Tuning a nanobody against a Bacillota cytidine deaminase

The target is a cytidine deaminase from Bacillota, and the binder is a 125-residue nanobody. Every structure and outcome here is computed rather than measured, so the binding effects are plausible forecasts at most.

Target sequence: MATTEMIDLAIEVSKKAYVPYSHFPIGAVLLTKDGKIFTGVNVENASFGLTNCGERTAIFKAVSEGYQSFSELVVYGETEEPVSPCGACRQVMTEFMAPDALITLVAKDKSTKVMTLEELLPYSFRDLD

Starting nanobody: DVQLVESGGGLVNPGGSLRLSCAASGRTSDNRATGWFRQAPGKEREFVVAIGRGRPLPDAVSLEGRFTISRDNAKNTVYLQINSLRPEDTAVYYCASFILLEGYPGYRGLLNAYWGQGTLVTVSS

The two are predicted to dock like this:
Amino acid sequence: MATTEMIDLAIEVSKKAYVPYSHFPIGAVLLTKDGKIFTGVNVENASFGLTNCGERTAIFKAVSEGYQSFSELVVYGETEEPVSPCGACRQVMTEFMAPDALITLVAKDKSTKVMTLEELLPYSFRDLD
Amino acid sequence: DVQLVESGGGLVNPGGSLRLSCAASGRTSDNRATGWFRQAPGKEREFVVAIGRGRPLPDAVSLEGRFTISRDNAKNTVYLQINSLRPEDTAVYYCASFILLEGYPGYRGLLNAYWGQGTLVTVSS
């Protein structure tokens, strides 16, 4: 379960997001199984297909530093309901996180929705069987 | 709800070695780092080294090859091997269990920390 400190960190880092097109900052806090936290924010591009979500930013930072196993992810967005990750971010999560990993989605009023990765992307495309 | 007990401190000559132990009991949840901090007389407590589940963490204050951390999961114990001891290594060494924030090396980057009582290492001058 995400701590209040992790939620507050996701909110705080979201202020560093590069969002000139959507004006929707996303902050992400990723907990590794080694007890280290990585943060990420969305980084937009005028070519929207090149936009990188906050979730992926955190994951890619962690992977580039040699951490490939994650237990929890907190995602904050300034939304009325707990923010919903895009499909690309859900697919990237399945590469590095187990189906039972916890995803805490945080709305602008700090209300939360906690889901497992399996709930977010059921029957995901994981392996080339 | 994690209890940590350090041992292995003592008086050593310069150039000597010590192995500190940190035995954990109680709830030892996954997804935490275990590490060592030290506090020299008149100084702030500083981060030395930590180990996660699968690897040592690279955010240590000093990684000159003199300090090696290891884990024995069967004994629920983390070890700090200190080689080539110098008088400036004199300090109380603390074991801690915590979550480490990216970009916050040392004491200020800890979440949900549990601390041991400390063990004194004295390196004679």
């Amino acid at each position: 379960m995400a701590t209040t400190e992790m939620i507050d960190l996701a909110i705080e880092v979201s202020k560093k997001a590069y969002v000139p097109y959507s004006h929707f900052p996303i902050g992400a806090v990723l907990l590794t199984k080694d007890g280290k936290i990585f943060t990420g924010v969305n980084v937009e591009n005028a070519s929207f297909g090149l936009t990188n979500c906050g979730e992926r930013t955190a994951i890619f930072k962690a992977v580039s530093e040699g951490y490939q196993s994650f237990s929890e992810l907190v995602v904050y967005g300034e939304t009325e309901e707990p923010v919903s990750p895009c499909g690309a971010c859900r697919q990237v999560m399945t590469e590095f996180m187990a189906p039972d990993a916890l995803i805490t989605l945080v709305a602008k009023d700090k209300s939360t929705k906690v889901m497992t990765l399996e709930e977010l992307l059921p029957y995901s495309f994981r392996d080339l069987d | 709800d994690v209890q940590l007990v350090e041992s292995g401190g003592g008086l050593v000559n310069p150039g000597g070695s010590l192995r500190l132990s940190c035995a954990a009991s109680g709830r030892t949840s996954d997804n935490r780092a275990t590490g060592w901090f030290r506090q020299a007389p008149g100084k702030e407590r500083e981060f030395v080294v930590a180990i996660g589940r699968g690897r040592p963490l690279p955010d240590a204050v000093s990684l000159e090859g003199r300090f090696t951390i290891s884990r024995d999961n069967a004994k629920n114990t983390v070890y700090l091997q200190i080689n080539s001891l110098r008088p400036e290594d004199t300090a109380v060494y603390y074991c801690a269990s915590f979550i480490l924030l990216e970009g916050y090396p040392g004491y200020r980057g800890l979440l949900n920390a549990y601390w041991g009582q400390g063990t004194l290492v004295t390196v004679s001058s």

Numbering runs sequentially along each chain, not by an antibody scheme. The starting design lays CDR3 along a target strand, with Leu100 and Glu102 pairing backbones with the target's Gly35 and Ile37. CDR2 meets the target loops bearing Asp34 and Tyr67, while CDR1 reaches the target's Lys33 and Ser71. Each mutant adds swaps to the running best, initially this nanobody, and is compared with it.

Mutant 1. Arg55Ile + Asp59Tyr changes two charged CDR2 residues: Arg55 hydrogen-bonds to the backbone of target Gly66, and Asp59 forms a salt bridge with target Lys36. Predicted affinity decreases sharply, and no reliable pose emerges. Isoleucine cannot donate that bond, nor can tyrosine form a salt bridge, so either loss could matter.

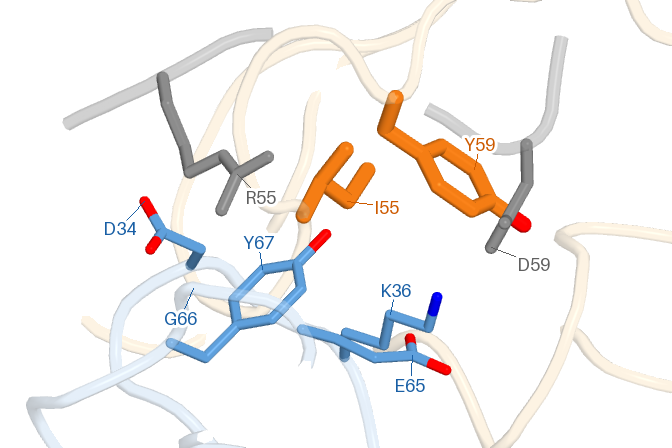
Arg55Ile + Asp59Tyr overlaid on the earlier pose near target Lys36 and Gly66, with old side chains gray, new ones orange and target residues blue. These views use one predicted model apiece and draw its polar contacts as dashes; only those that persist from model to model count as bonds in the text.

Mutant 2. Arg55Gln + Leu57Ile replaces the same arginine and a leucine resting against target Asp34 and Tyr67. The result is a large decrease in predicted affinity, with placement uncertain. Glutamine can donate hydrogen bonds but may lack the reach or charge.

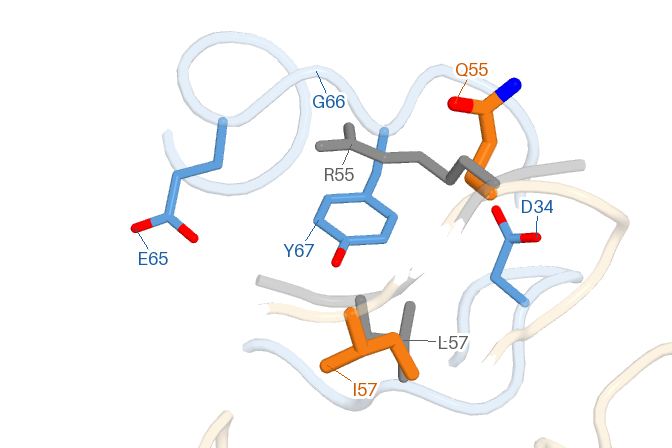
Arg55Gln + Leu57Ile overlaid on the earlier pose near target Asp34, Gly66 and Tyr67.

Mutant 3. Pro58Tyr + Ile99Val alters a CDR2 contact with target Tyr67 and a CDR3 contact with target Ile37. Predicted affinity decreases steeply, leaving no dependable pose. Tyrosine may crowd the loop, or the shorter valine may cover too little nonpolar surface.

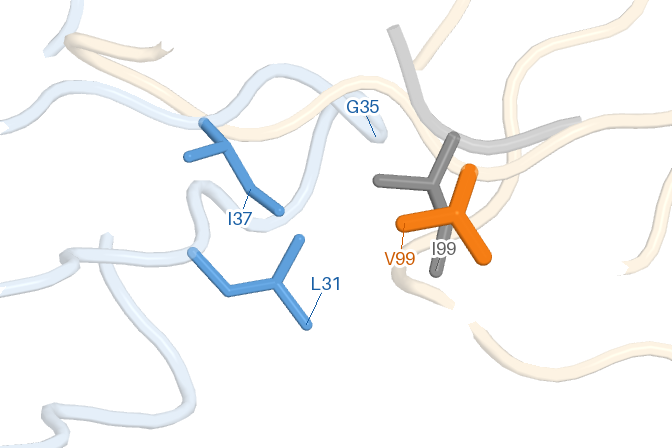
Ile99Val overlaid on the earlier pose near target Leu31, Gly35 and Ile37.

Mutant 4. In Gly52Tyr + Phe98Pro, the old residues only graze target Asp34 and Gly35, respectively. Again predicted affinity decreases greatly, and the docking is unresolved. Such faint contacts explain little, though a ring replacing glycine or a proline entering CDR3 could distort the nanobody itself.

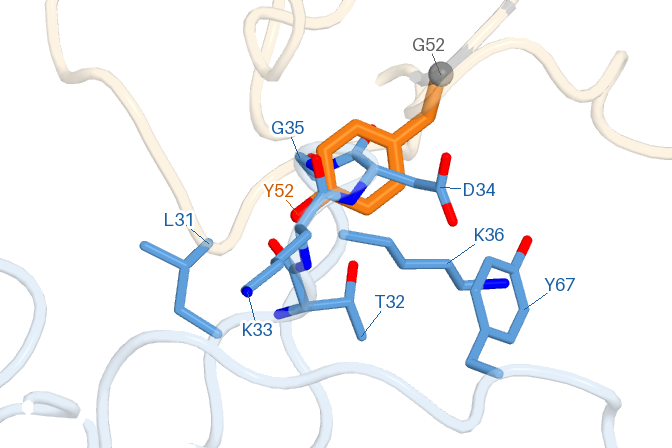
Gly52Tyr overlaid on the earlier pose near target Lys33, Asp34 and Gly35.

Mutant 5. Arg55Lys + Leu57Trp revisits the residues touching target Gly66, Asp34 and Tyr67. A heavy decrease in predicted affinity follows, without a credible pose. Lysine keeps the charge but lacks arginine's hydrogen-bonding geometry, and tryptophan may be too bulky.

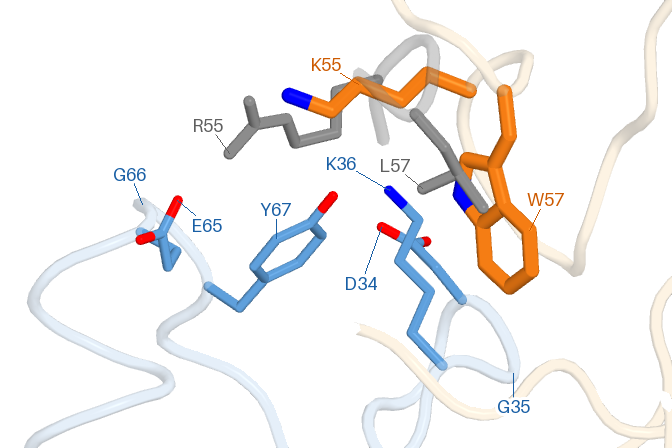
Arg55Lys + Leu57Trp near target Asp34, Gly66 and Tyr67.

Mutant 6. Asn31Tyr + Arg32Tyr + Asp59Tyr + Leu100Ser spans all three CDRs. Asn31 touches target Lys33 and bonds to target Ser71, Arg32 brushes target Asp34 and Gly35, Asp59 bridges to target Lys36, and Leu100 pairs with the strand. Predicted affinity decreases drastically. With no trustworthy pose, the cause cannot be assigned to any one swap.

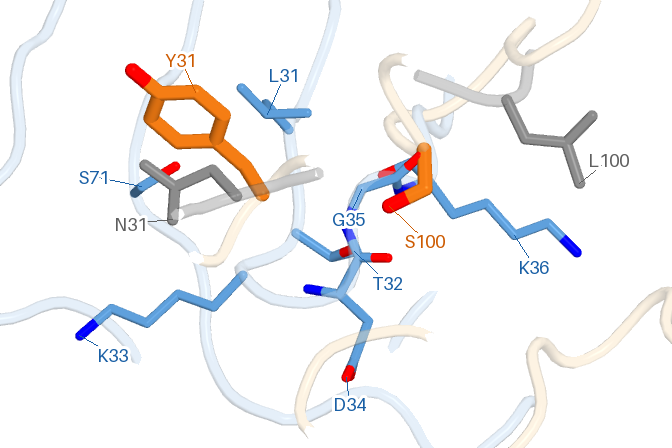
Asn31Tyr + Leu100Ser overlaid on the earlier pose near target Lys33, Gly35 and Ser71.

Mutant 7. Leu101Met + Asn112Arg changes a CDR3 leucine lying on target Ile37 and an asparagine skimming target Thr3 and Glu5. Predicted affinity holds about level, so the running best stays. Met101 leans on target Leu9 instead, apparently trading one hydrophobic contact for another, while Arg112 scarcely reaches target Thr3.

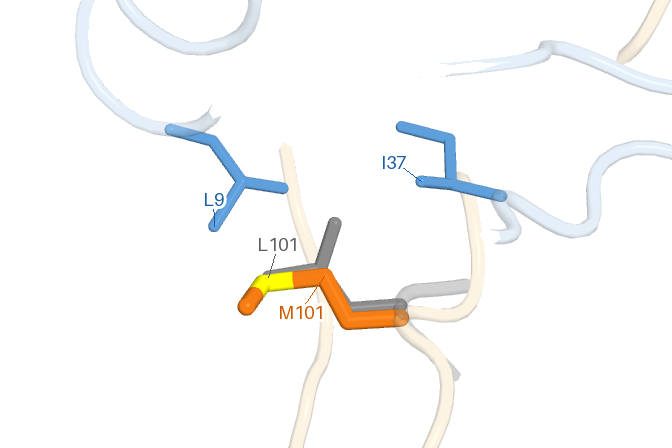
Leu101Met near target Leu9 and Ile37.

Mutant 8. Arg53Ile + Leu111Phe replaces an arginine that lies against target Lys33 and bonds through its backbone to target Asp34, plus a leucine on target Glu5. Predicted affinity clearly decreases, and the pose is doubtful. Branched isoleucine might strain CDR2, or phenylalanine might fit poorly against the target helix.

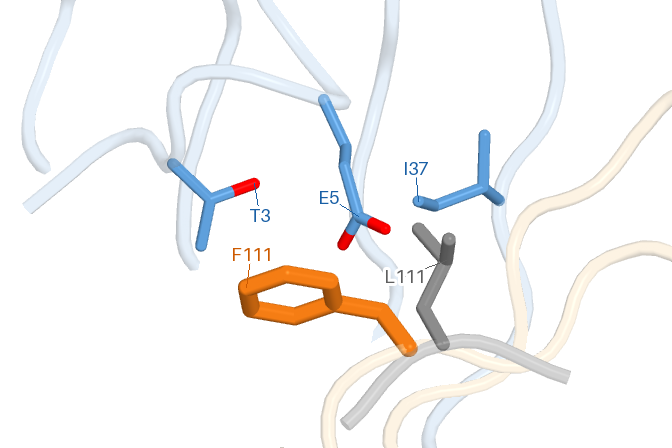
Leu111Phe overlaid on the earlier pose near target Thr3, Glu5 and Ile37.

Mutant 9. Arg55Tyr + Asn112Arg alters the bond to target Gly66 and the faint contact with target Thr3 and Glu5. Predicted affinity decreases sharply, with no settled pose. Since Arg112 was tolerated in mutant 7, suspicion falls on losing Arg55.

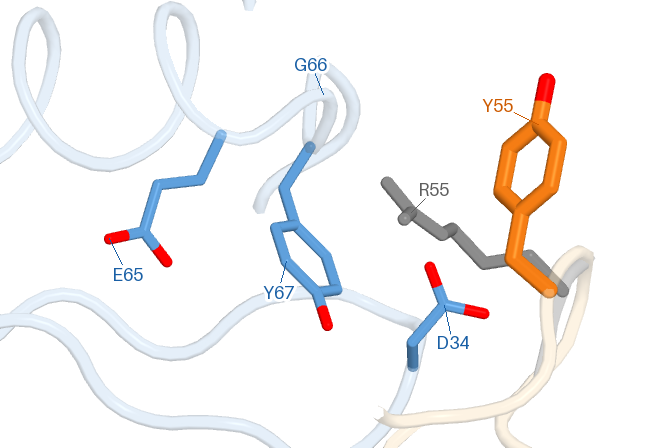
Arg55Tyr overlaid on the earlier pose near target Asp34, Gly66 and Tyr67.

Mutant 10. Gly54Thr + Asn112Asp changes a glycine just brushing target Asp34 and the same lightly engaged asparagine. Predicted affinity increases, making this the running best. Thr54 nestles against Asp34 and hydrogen-bonds to it through both backbone and side chain, while Asp112 has no lasting contact. A hydroxyl suits a carboxylate, so threonine is the likelier contributor, though neither swap is tested alone.

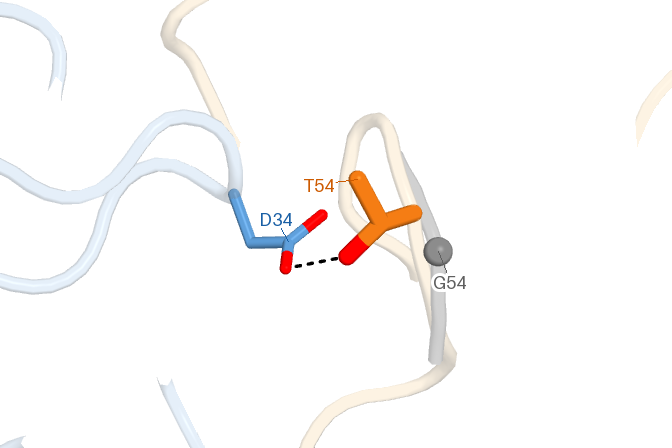
Gly54Thr beside target Asp34.

Mutant 11. Gly52Arg + Arg55Tyr replaces two neighbors of target Asp34: Gly52 grazes it, and Arg55 now bonds to it through the backbone. The decrease in predicted affinity is large, and the pose is undetermined. Tyr55 has fared badly before, and position 52 may have no room for a large side chain.

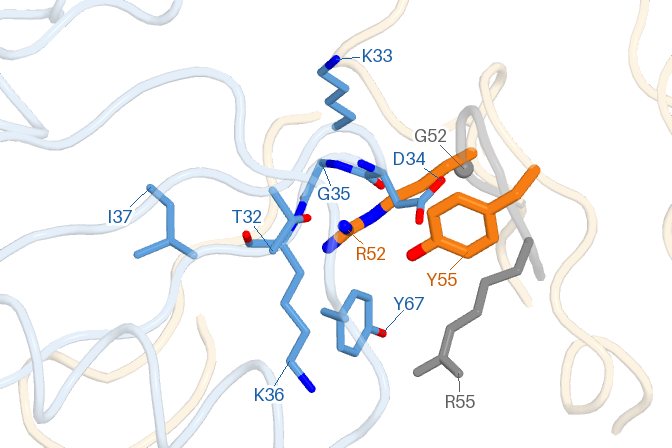
Gly52Arg + Arg55Tyr overlaid on the earlier pose near target Asp34, Lys36 and Tyr67.

Mutant 12. Ile99Arg + Leu100Trp + Glu102Lys + Leu111Tyr remodels CDR3. Ile99 covers target Leu31 and Ile37, Leu100 and Glu102 pair with the strand, and Leu111 touches target Glu5. Glu102 also engages target Phe38, Thr39 and Lys61. Predicted affinity decreases severely, with no convincing placement. Plausible causes include burying a charge on a nonpolar patch and turning the Lys61 salt bridge into repulsion.

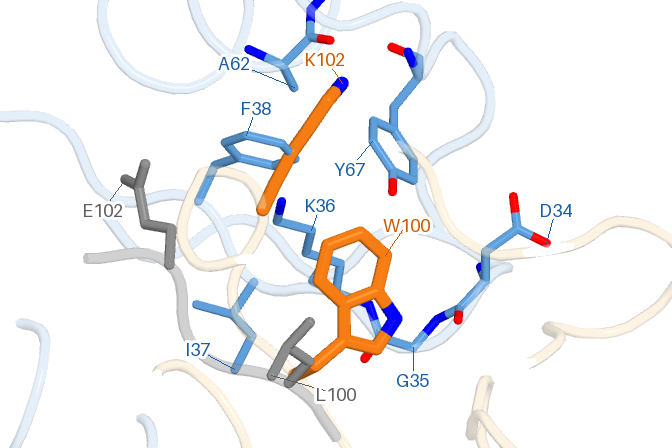
Leu100Trp + Glu102Lys overlaid on the earlier pose near target Lys36, Ile37 and Phe38.

Mutant 13. Arg53Tyr + Ile99Leu changes the arginine bonded to target Asp34 and close to positive target Lys33, and the isoleucine on target Leu31 and Ile37. An increase in predicted affinity carries both swaps into the running best. Tyr53 keeps the backbone bond, Leu99 spans target Met6 and Ile37, and Leu101 gains target Leu9. Relieved repulsion and new hydrophobic packing may outweigh the loss of Glu102's bonds to target Thr39 and Leu111's contact with target Glu5.

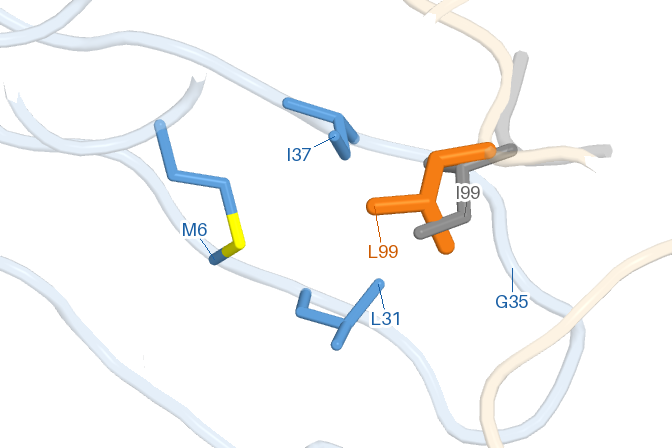
Ile99Leu near target Met6, Leu31 and Ile37.

Mutant 14. Asn31Ser + Leu57Ile + Pro58Gly + Tyr107Glu comes next. Asn31 touches target Leu31 and Ser71, Leu57 and Pro58 now only skim target Tyr67, and Tyr107 makes no stable contact. Predicted affinity increases, and all four swaps enter the running best. Ser31 keeps both contacts and adds a backbone bond to target Gly35, perhaps because its smaller size allows a closer approach. Ile57 settles on Tyr67 and Leu111 on target Glu5 and Met6, while Gly58 and Glu107 lack steady partners. The credit cannot be divided, but Ile57's acceptance here points to Gln55 as mutant 2's problem.

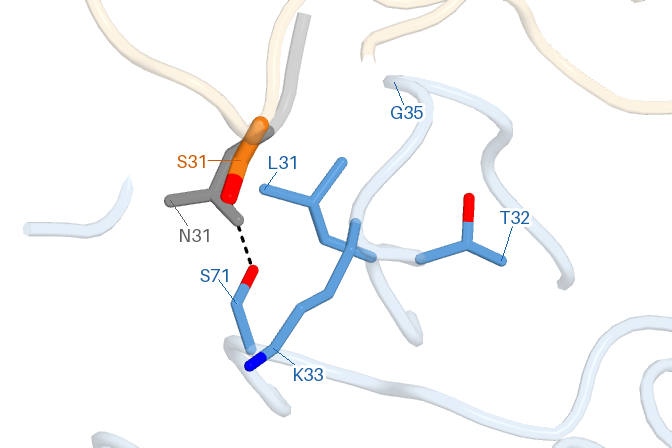
Asn31Ser near target Leu31, Gly35 and Ser71.

Mutant 15. Ser31Asp + Asp112Asn changes that serine, bonded to target Gly35 and Ser71, and an aspartate now touching target Thr3 and bonding through its backbone to target Glu5. Predicted affinity is essentially unchanged, so neither swap is kept. Both positions retain their contacts, and Asp31 adds target Lys33. Asn112 removes a like-charge pairing with Glu5, but Asp31 creates one with target Glu72, so the effects may cancel.

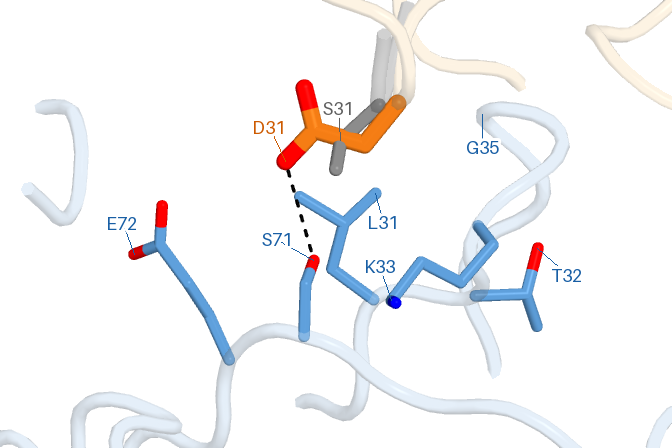
Ser31Asp near target Lys33, Ser71 and Glu72.

Mutant 16. Ser31Thr + Gly52Pro + Tyr53Trp + Arg55His alters the same serine and three residues around target Asp34. Gly52 grazes it, Tyr53 bonds to it, and Arg55 now forms a salt bridge with it while contacting target Gly66 and Tyr67. Predicted affinity decreases sharply, and no clear pose remains. Proline could reshape CDR2, and histidine probably forfeits the salt bridge.

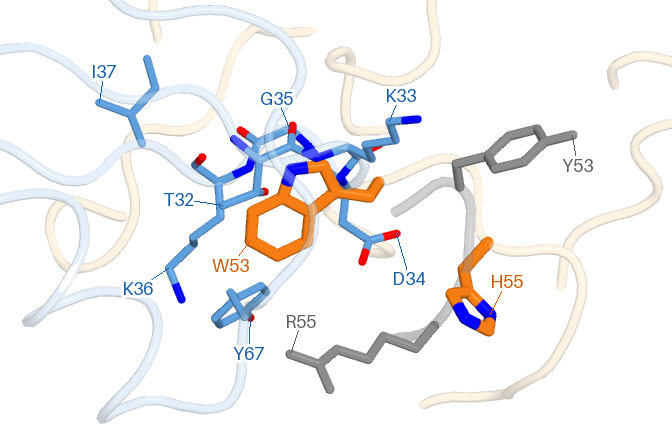
Tyr53Trp + Arg55His overlaid on the earlier pose near target Lys33, Asp34 and Tyr67.

Mutant 17. Arg55His + Leu111Arg replaces that bridging arginine and the leucine on target Glu5 and Met6. Predicted affinity plainly decreases. His55 touches target Tyr67 and bonds through its backbone to target Asp34, but loses the salt bridge and the Gly66 bond. Arg111 hardly meets Glu5, and the binder's Ser31, Leu99 and Asp112 each shed a contact. Glu102 regains target Thr39 and Lys61, apparently too little to compensate.

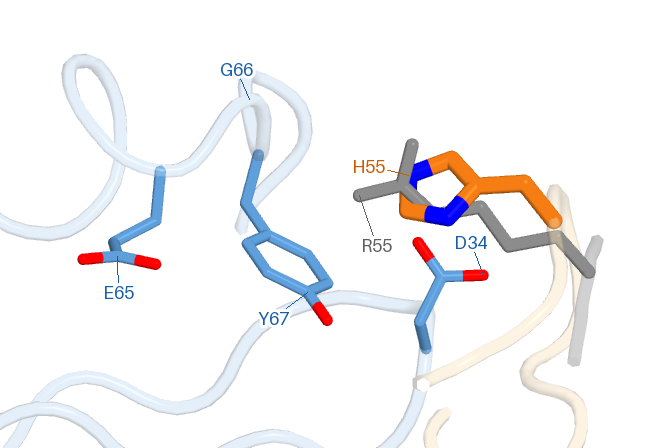
Arg55His near target Asp34, Gly66 and Tyr67.

The overall best is mutant 14, with a confidently modelled interface and far higher predicted affinity than the start. It carries Asn31Ser + Arg53Tyr + Gly54Thr + Leu57Ile + Pro58Gly + Ile99Leu + Tyr107Glu + Asn112Asp.

Final nanobody: DVQLVESGGGLVNPGGSLRLSCAASGRTSDSRATGWFRQAPGKEREFVVAIGYTRPIGDAVSLEGRFTISRDNAKNTVYLQINSLRPEDTAVYYCASFLLLEGYPGERGLLDAYWGQGTLVTVSS

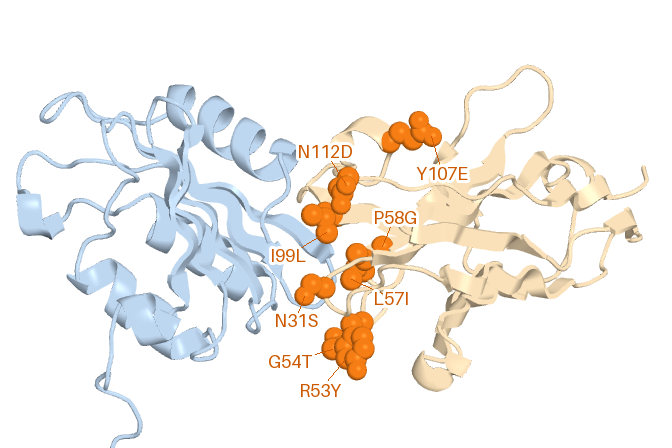
The final complex, with the target pale blue, the binder pale orange and side chains that differ from the start as orange spheres.

The predictions favor a binder whose Leu100 and Glu102 pair backbones with the target strand at Gly35 and Ile37. Medium-sized hydrophobic side chains at binder positions 99, 101 and 111 cover the target's Met6, Leu9 and Ile37. Target Asp34 appears to want a hydroxyl at binder position 54 and arginine at 55, with Ile57 resting on target Tyr67. A small polar residue at binder position 31 suits target Gly35 and Ser71, and a neutral one at 53 avoids repelling target Lys33.

The predictions argue against replacing the binder's Arg55 or Gly52, or putting an aromatic or charged residue at 111. Every such mutant loses predicted affinity, although each also carries other swaps.